# Fitting an antibody to a charged helical surface

A surface crowded with acidic and basic side chains is awkward to bind: covering a charge strips away its water, so the binder usually has to offer a polar partner in return. Here an antibody Fv faces such a site on a DNA-binding helix-turn-helix protein from Eubacteriales.

Target sequence: MALTIQERLKDLRVERGLTLGQLAEQTHLSKSALGSYEADDFKDISHYALIRLAKFYGVTADYLLGLA

Starting design: VH: QVQLVQSGAEVKKPGSSVKVSCKASGYTFTDAVMSWVRQAPGQGLEYLGYIDLDVLVPNYNDKFKGRVTITADKSTSTAYMELSSLRSEDTAVYYCARRDVRPGRPQTEVWGQGTMVTVSS VL: DVVMTQSPLSLPVTLGQPASISCRSSQSSLDRVLQMYRYWFQQRPGQSPRRLIYKVSNRDSGVPDRFSGSGSGTDFTLKISRVEAEDVGVYYCMQILEGQYTFGQGTKLEIK

Backbone model:
């Protein structure tokens, strides 16, 4: 099965070996927001956060969204 | 061509420290995690820690926390592992390994040639 | 502390026959993403380790397709469909969890 958006975000962070706090520091997003984006329940991710995460990880927004 | 070249073998006395270097060539240094693994003679693999080569934050095996320090220098594409308060049971081959963290593509992992560290009185 | 239990520890195999090595993680209750960080390594005599399988079932570049990985939950397996002479060596499973890499004890594969 393809990974969900939440699972892709968690995978990218865990692959880098980063805590949520370390990711927050690097992306200038709040730790609590980042935790929410990775949670299984329904969450919206702002386009602002999506852009910052895509740039930090060096991936396309399409990859994060599961469209690629 | 991706390569990791480690510093040469060392003979150390108990209580001293050793610092092993691992120089990367043939690829972008910062797209990876560099891990350190050792192997005592005739034994299995044992993890020491790793460092994210972009943000330079290390993580350590809890067993070695306090004795191991892992660092990297982006300008020289070199990672380092320092083990202090050496004991005879630290005699081992020490390996660096670079794991590519780029998503959406087949991942690769490259290992250095190993550095023999012998701790004897 | 996570323990990775490998079975068997010694594996004599006739050339051309299949081989199977299993690994069990003592950590239960991992979510689907965290269960993905399961790996297999080969160490031929006198050489550095080489990764064969990453994220349960993906072969590293250059690894022959006779090697395959599978698993779910606490259990994962490396299979060699047809053992060749160059497959002699020690095989290690490994899991990454919360920044901690845990290796199995190793399985020595020999041609009998």
């Amino acid at each position: 099965m393809a990974l969900t958006i939440q699972e892709r975000l968690k995978d990218l962070r865990v692959e880098r070996g980063l805590t949520l706090g370390q990711l927050a520091e690097q992306t200038h997003l709040s730790k609590s927001a980042l935790g929410s984006y990775e949670a299984d329940d329904f969450k919206d991710i702002s386009h602002y956060a999506l852009i910052r995460l895509a740039k930090f990880y060096g991936v396309t927004a399409d990859y994060l969204l599961g469209l690629a | 061509q991706v390569q990791l070249v480690q510093s040469g073998a060392e003979v150390k006395k108990p209580g001293s420290s050793v610092k092993v270097s691992c120089k990367a060539s043939g690829y972008t240094f910062t797209d990876a995690v560099m891990s350190w693994v050792r192997q005592a003679p005739g034994q299995g693999l044992e993890y020491l820690g790793y460092i994210d080569l972009d943000v330079l934050v290390p993580n350590y095996n809890d067993k070695f926390k306090g004795r191991v320090t892992i660092t990297a220098d982006k300008s020289t594409s070199t990672a380092y592992m320092e083990l202090s308060s050496l004991r005879s049971e630290d005699t081992a081959v020490y390996y660096c390994a670079r794991r590519d963290v780029r998503p959406g593509r087949p991942q690769t992992e490259v290992w250095g040639q190993g550095t023999m560290v012998t701790v004897s009185s | 502390d996570v323990v990775m239990t490998q079975s068997p520890l010694s594996l004599p195999v006739t050339l051309g026959q299949p081989a199977s090595i299993s690994c069990r993680s003592s950590q239960s209750s991992l979510d689907r993403v965290l269960q993905m960080y399961r790996y297999w390594f080969q160490q031929r005599p006198g050489q550095s380790p080489r990764r064969l399988i990453y994220k349960v079932s993906n072969r590293d570049s250059g690894v022959p397709d006779r090697f395959s990985g599978s698993g779910s939950g606490t259990d994962f397996t490396l299979k060699i469909s047809r053992v060749e002479a160059e497959d002699v060596g020690v095989y290690y499973c490994m899991q990454i969890l919360e920044g901690q890499y845990t290796f199995g004890q190793g399985t020595k594969l020999e041609i009998k």

All structures and binding outcomes here are computed, not measured. Binder residues are marked HC (heavy chain) or LC (light chain) and numbered sequentially along each chain; unmarked residues belong to the target. The parent is the best design so far.

## 1. HC D52→E

What does a longer acid in CDR-H2 do?

Prediction: The modelled interaction is about the same. Glutamate keeps the aspartate's salt bridge to R16 and also reaches L18, with no evident benefit. The starting design remains the parent.

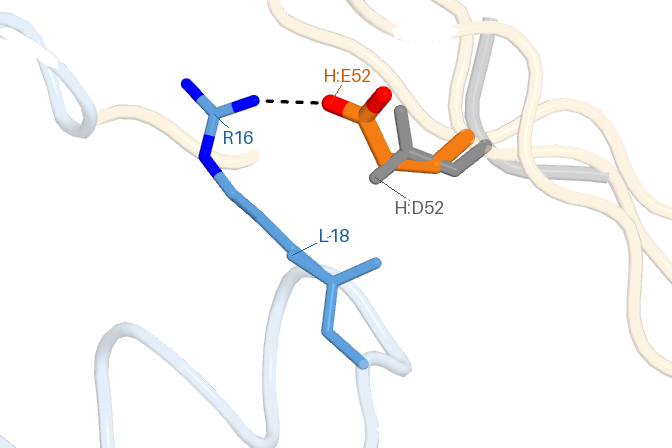
HC D52→E beside R16 and L18, with the old side chain gray, the new one orange and target residues blue. Only one of the repeated predictions is pictured each time, with dashes for its possible hydrogen bonds; the text follows the consensus of the predictions, so the two can differ.

## 2. HC V55→W / HC P103→W / HC G104→F / LC R32→M

How do three new aromatics and one less charge fare?

Prediction: The result is a large predicted loss. In the parent, HC V55 rests against Q26 and F56, HC P103 meets L12, V59 and Y63, and LC R32 pairs with E7; HC G104 has no consistent partner. The variant cannot be placed reliably, so its contacts offer no explanation.

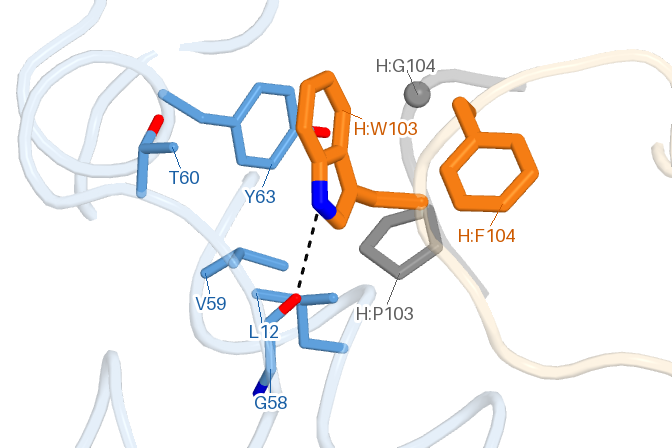
HC P103→W / HC G104→F near L12, V59 and Y63.

## 3. HC D52→E / HC V101→Y / LC R32→K / LC K55→H

What if three charged residues change while CDR-H3 gains a tyrosine?

Prediction: The modelled interaction gets weaker. The edits touch the parent's salt bridges from HC D52 to R16, LC R32 to E7, and LC K55 to D11 and E15, plus the packing of HC V101 against E15 and R16. The new pose is uncertain, and no single edit can be blamed.

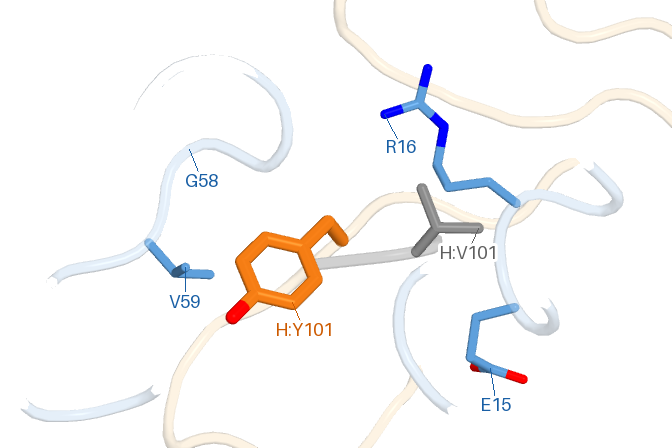
HC V101→Y, laid onto the parent's pose, near E15 and R16.

## 4. HC V101→W

How does tryptophan alone do at this CDR-H3 position?

Prediction: It brings a predicted gain and is carried forward. Like valine, it lies against E15 and R16, and its broad ring may cover them better in this parent. Elsewhere, HC N59 gains a hydrogen bond to Q22, while D11 loses its packing with LC V33 and its backbone hydrogen bond with LC Y37.

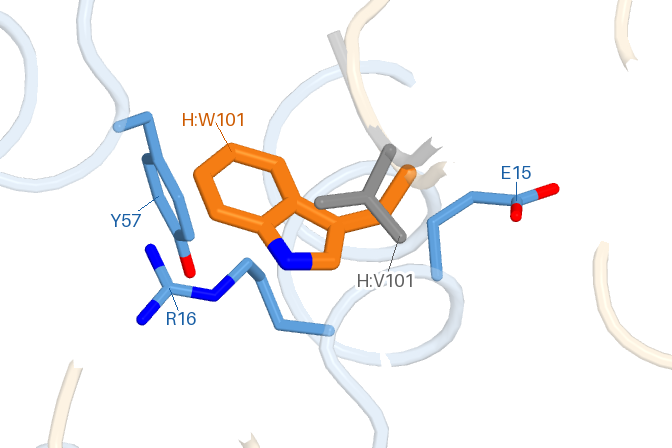
HC V101→W with E15, R16 and Y57.

## 5. HC D52→N / HC P58→A / LC Y37→H

What follows from neutralizing an acid, replacing a proline and shrinking a ring?

Prediction: The modelled interaction gets stronger, and all three edits join the parent. HC N52 hydrogen-bonds to the R16 backbone in place of the old salt bridge. LC H37 preserves tyrosine's hydrogen bond to D11 and its packing against V14 and E15, while HC A58, like proline, only grazes Q22.

HC Q107 gains a hydrogen bond to E15, though salt bridges from HC D54 to R16 and HC R99 to E15 disappear. No edit can take sole credit, but fewer salt bridges need not mean weaker predicted binding.

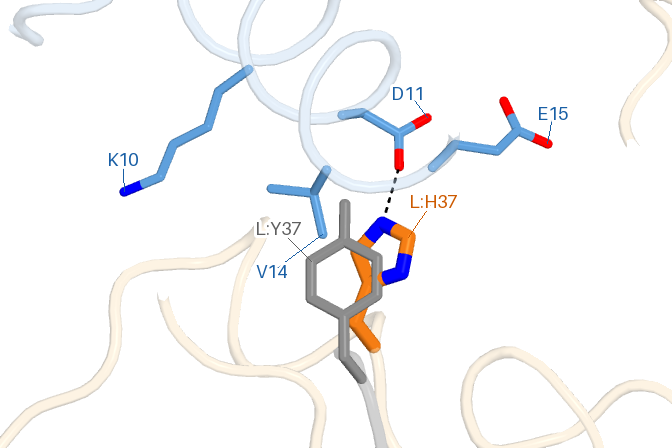
LC Y37→H among K10, D11, V14 and E15.

## 6. HC W101→V

What happens if valine returns in this new parent?

Prediction: Little changes in the modelled interaction, and the parent keeps tryptophan. Valine still contacts E15 and R16, and its backbone now hydrogen-bonds to R16. The ring's earlier advantage seems to depend on its surroundings.

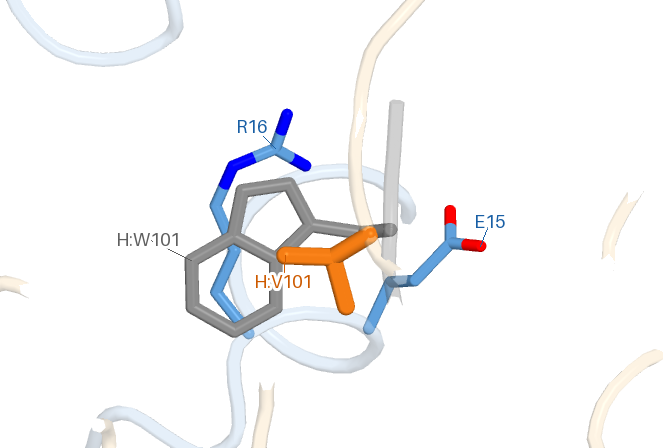
HC W101→V against E15 and R16.

## 7. HC V33→I / HC D54→N / HC W101→V

Does it matter if two conservative edits accompany that reversal?

Prediction: Modelled binding stays about level, so the parent stands. HC I33 touches R16 as valine does, and HC position 54 has no lasting contact as either acid or amide. HC V101 again makes its backbone hydrogen bond to R16.

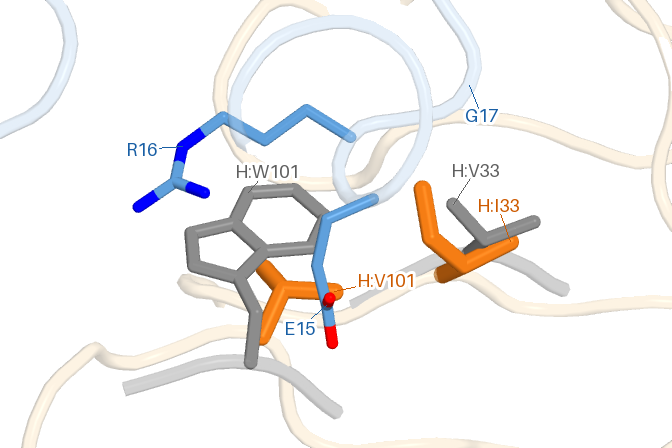
HC V33→I / HC W101→V near E15, R16 and G17.

## 8. HC V33→K

How is a positive charge received in CDR-H1?

Prediction: There is no clear predicted gain or loss. Lysine keeps the contact with R16 and hydrogen-bonds to the E15 backbone, but HC R99 loses its own bond to that backbone. One interaction may simply replace the other.

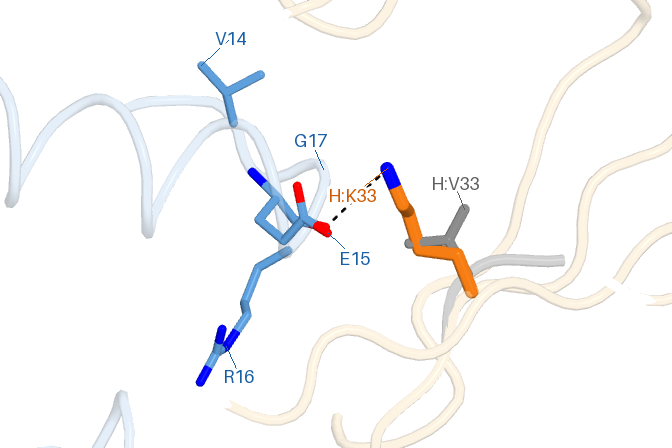
HC V33→K beside the target stretch from V14 to G17.

## 9. LC D31→L

What comes of trading a CDR-L1 acid for a similarly shaped hydrophobe?

Prediction: This is a predicted loss. The salt bridge to K10 goes, and leucine touches D40 instead. LC L34 also leaves K10, and HC Y50 loses its hydrogen bond to the G17 backbone, suggesting that the charge pair helps position more than its own loop.

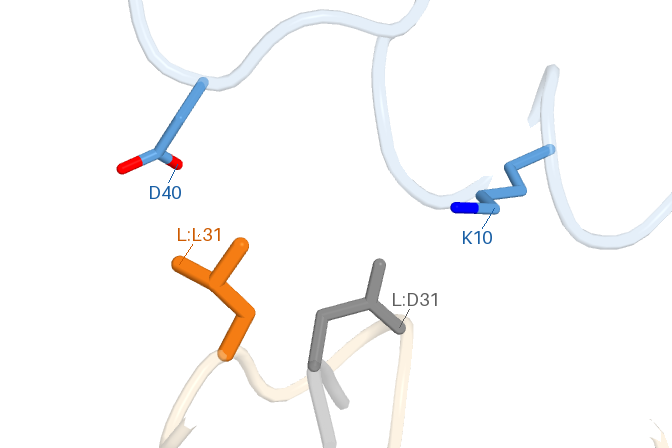
LC D31→L with K10 and D40.

## 10. HC V57→S

What does a small polar side chain do here in CDR-H2?

Prediction: The modelled interaction holds roughly steady, and the parent is unchanged. Serine sits against Q22 as valine does, so this contact apparently does not require a hydrophobic residue.

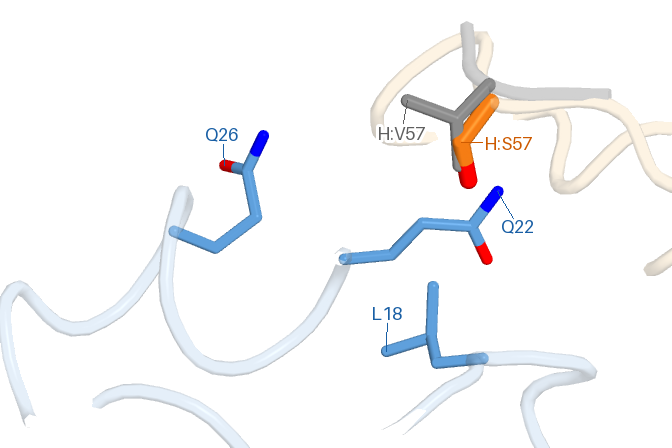
HC V57→S near L18, Q22 and Q26.

## 11. HC W101→E

How does an acid fare beside both E15 and R16?

Prediction: The modelled interaction weakens. Tryptophan lies against both residues, whereas glutamate stays close to E15 and makes no salt bridge to R16. Repulsion between the acids is a likely cause, and HC Q107 also loses its hydrogen bond to E15.

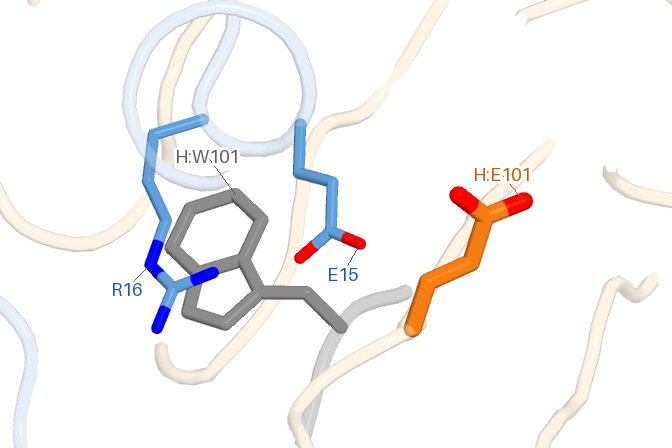
HC W101→E next to E15 and R16.

## 12. HC Y50→F / HC V57→F / LC V33→Y / LC L34→V

What results from removing a hydroxyl and redistributing bulk across CDR-H2 and CDR-L1?

Prediction: The modelled interaction gets much weaker. HC F50 still touches G17 but lacks the hydroxyl that bonds to its backbone. HC F57 spreads from Q22 onto L18 and Q26. LC Y33 keeps K10 but exchanges E7 and D11 for V14, and LC V34 no longer reaches K10. The lost contacts plausibly outweigh the new ones, although the edits cannot be separated.

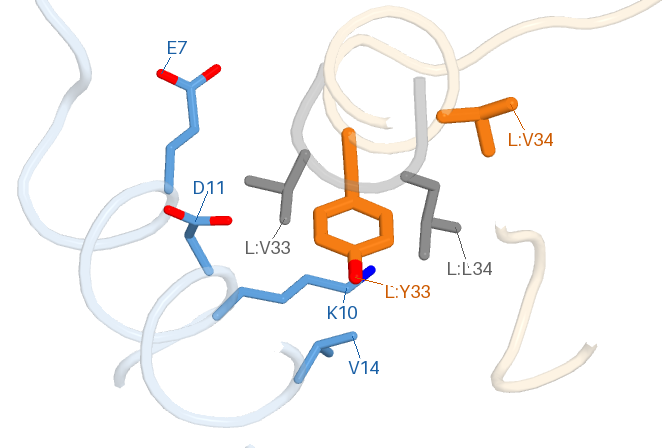
LC V33→Y / LC L34→V facing E7, K10, D11 and V14.

## 13. HC V57→P

What is the effect of proline opposite Q22?

Prediction: A large predicted loss follows. Valine's packing against Q22 gives way to a backbone hydrogen bond, while HC N59 loses its bond to the G17 backbone and LC R32 its packing against E7. Since serine is tolerated here, proline's constrained backbone is a likelier cause than the removal of valine.

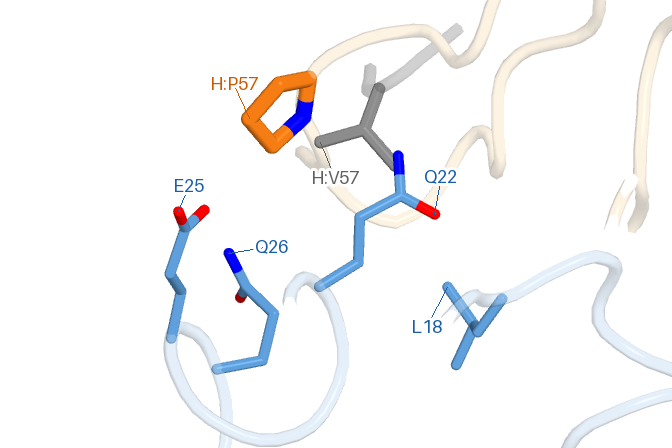
HC V57→P near L18, Q22, E25 and Q26.

## 14. HC V33→I / HC W101→V / LC E98→D

What if two familiar HC edits come with a shorter acid in CDR-L3?

Prediction: Modelled binding is essentially unchanged, and the parent stays. HC I33 and HC V101 both contact R16, the latter adding its backbone hydrogen bond but leaving E15. LC D98 loses glutamate's salt bridge to K10, which seems dispensable in this combination.

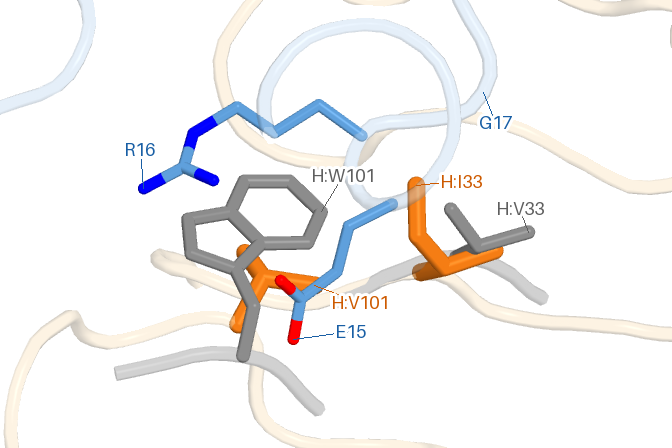
HC V33→I / HC W101→V beside E15, R16 and G17.

## 15. HC V33→I / HC W101→V / LC G99→A / LC Y101→I

How does the same HC pair fare with two aliphatic residues in CDR-L3?

Prediction: Together they give a predicted gain, and all four are kept. HC I33 retains R16, while HC V101 retains E15 and R16 and adds its backbone hydrogen bond. LC A99 brushes G17 and T19, where glycine has no stable contact, and LC position 101 has none before or after. Contact with L18 passes from HC N52 to HC V57.

The HC pair brings no gain in trials 7 and 14, which hints at a role for the LC edits, perhaps through loop shape. Neither is tested alone, and the contacts do not settle it.

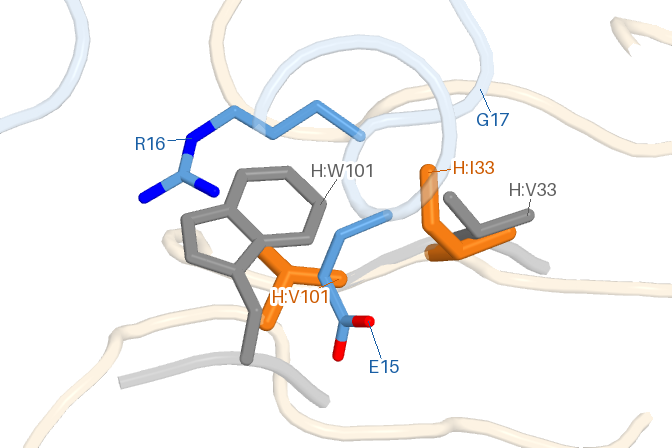
HC V33→I / HC W101→V with E15, R16 and G17.

## The resulting design

Trial 15 gives the best design, a large predicted gain over the start, with a confidently modelled interface. It carries HC V33→I / HC D52→N / HC P58→A / LC Y37→H / LC G99→A / LC Y101→I, with HC position 101 back at valine.

Final design: VH: QVQLVQSGAEVKKPGSSVKVSCKASGYTFTDAIMSWVRQAPGQGLEYLGYINLDVLVANYNDKFKGRVTITADKSTSTAYMELSSLRSEDTAVYYCARRDVRPGRPQTEVWGQGTMVTVSS VL: DVVMTQSPLSLPVTLGQPASISCRSSQSSLDRVLQMHRYWFQQRPGQSPRRLIYKVSNRDSGVPDRFSGSGSGTDFTLKISRVEAEDVGVYYCMQILEAQITFGQGTKLEIK

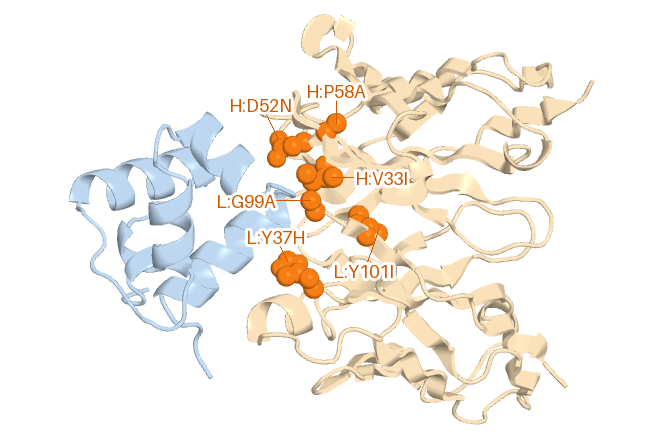
The whole final complex, with the target pale blue, the binder pale orange and side chains that differ from the start as orange spheres.

## What this target wants

The predictions favor hydrogen bonds to the target backbone: HC R99 to E15, HC N52 to R16, and HC Y50 and HC N59 to G17. Uncharged packing surrounds them, with HC I33 on R16, valine or tryptophan at HC 101 on E15 and R16, HC V55 on Q26 and F56, and HC P103 on V59. Valine or serine suits HC 57.

On the light chain, the models favor complementary charges: LC D31 for K10, LC R32 for E7, and LC K55 for D11 and E15, though only the first is tested alone. LC H37 hydrogen-bonds to D11, while LC V33 and LC L34 cover K10.

The predictions argue against an acid at HC 101, proline at HC 57, leucine in place of LC D31, and adding several bulky aromatics at once while removing polar contacts.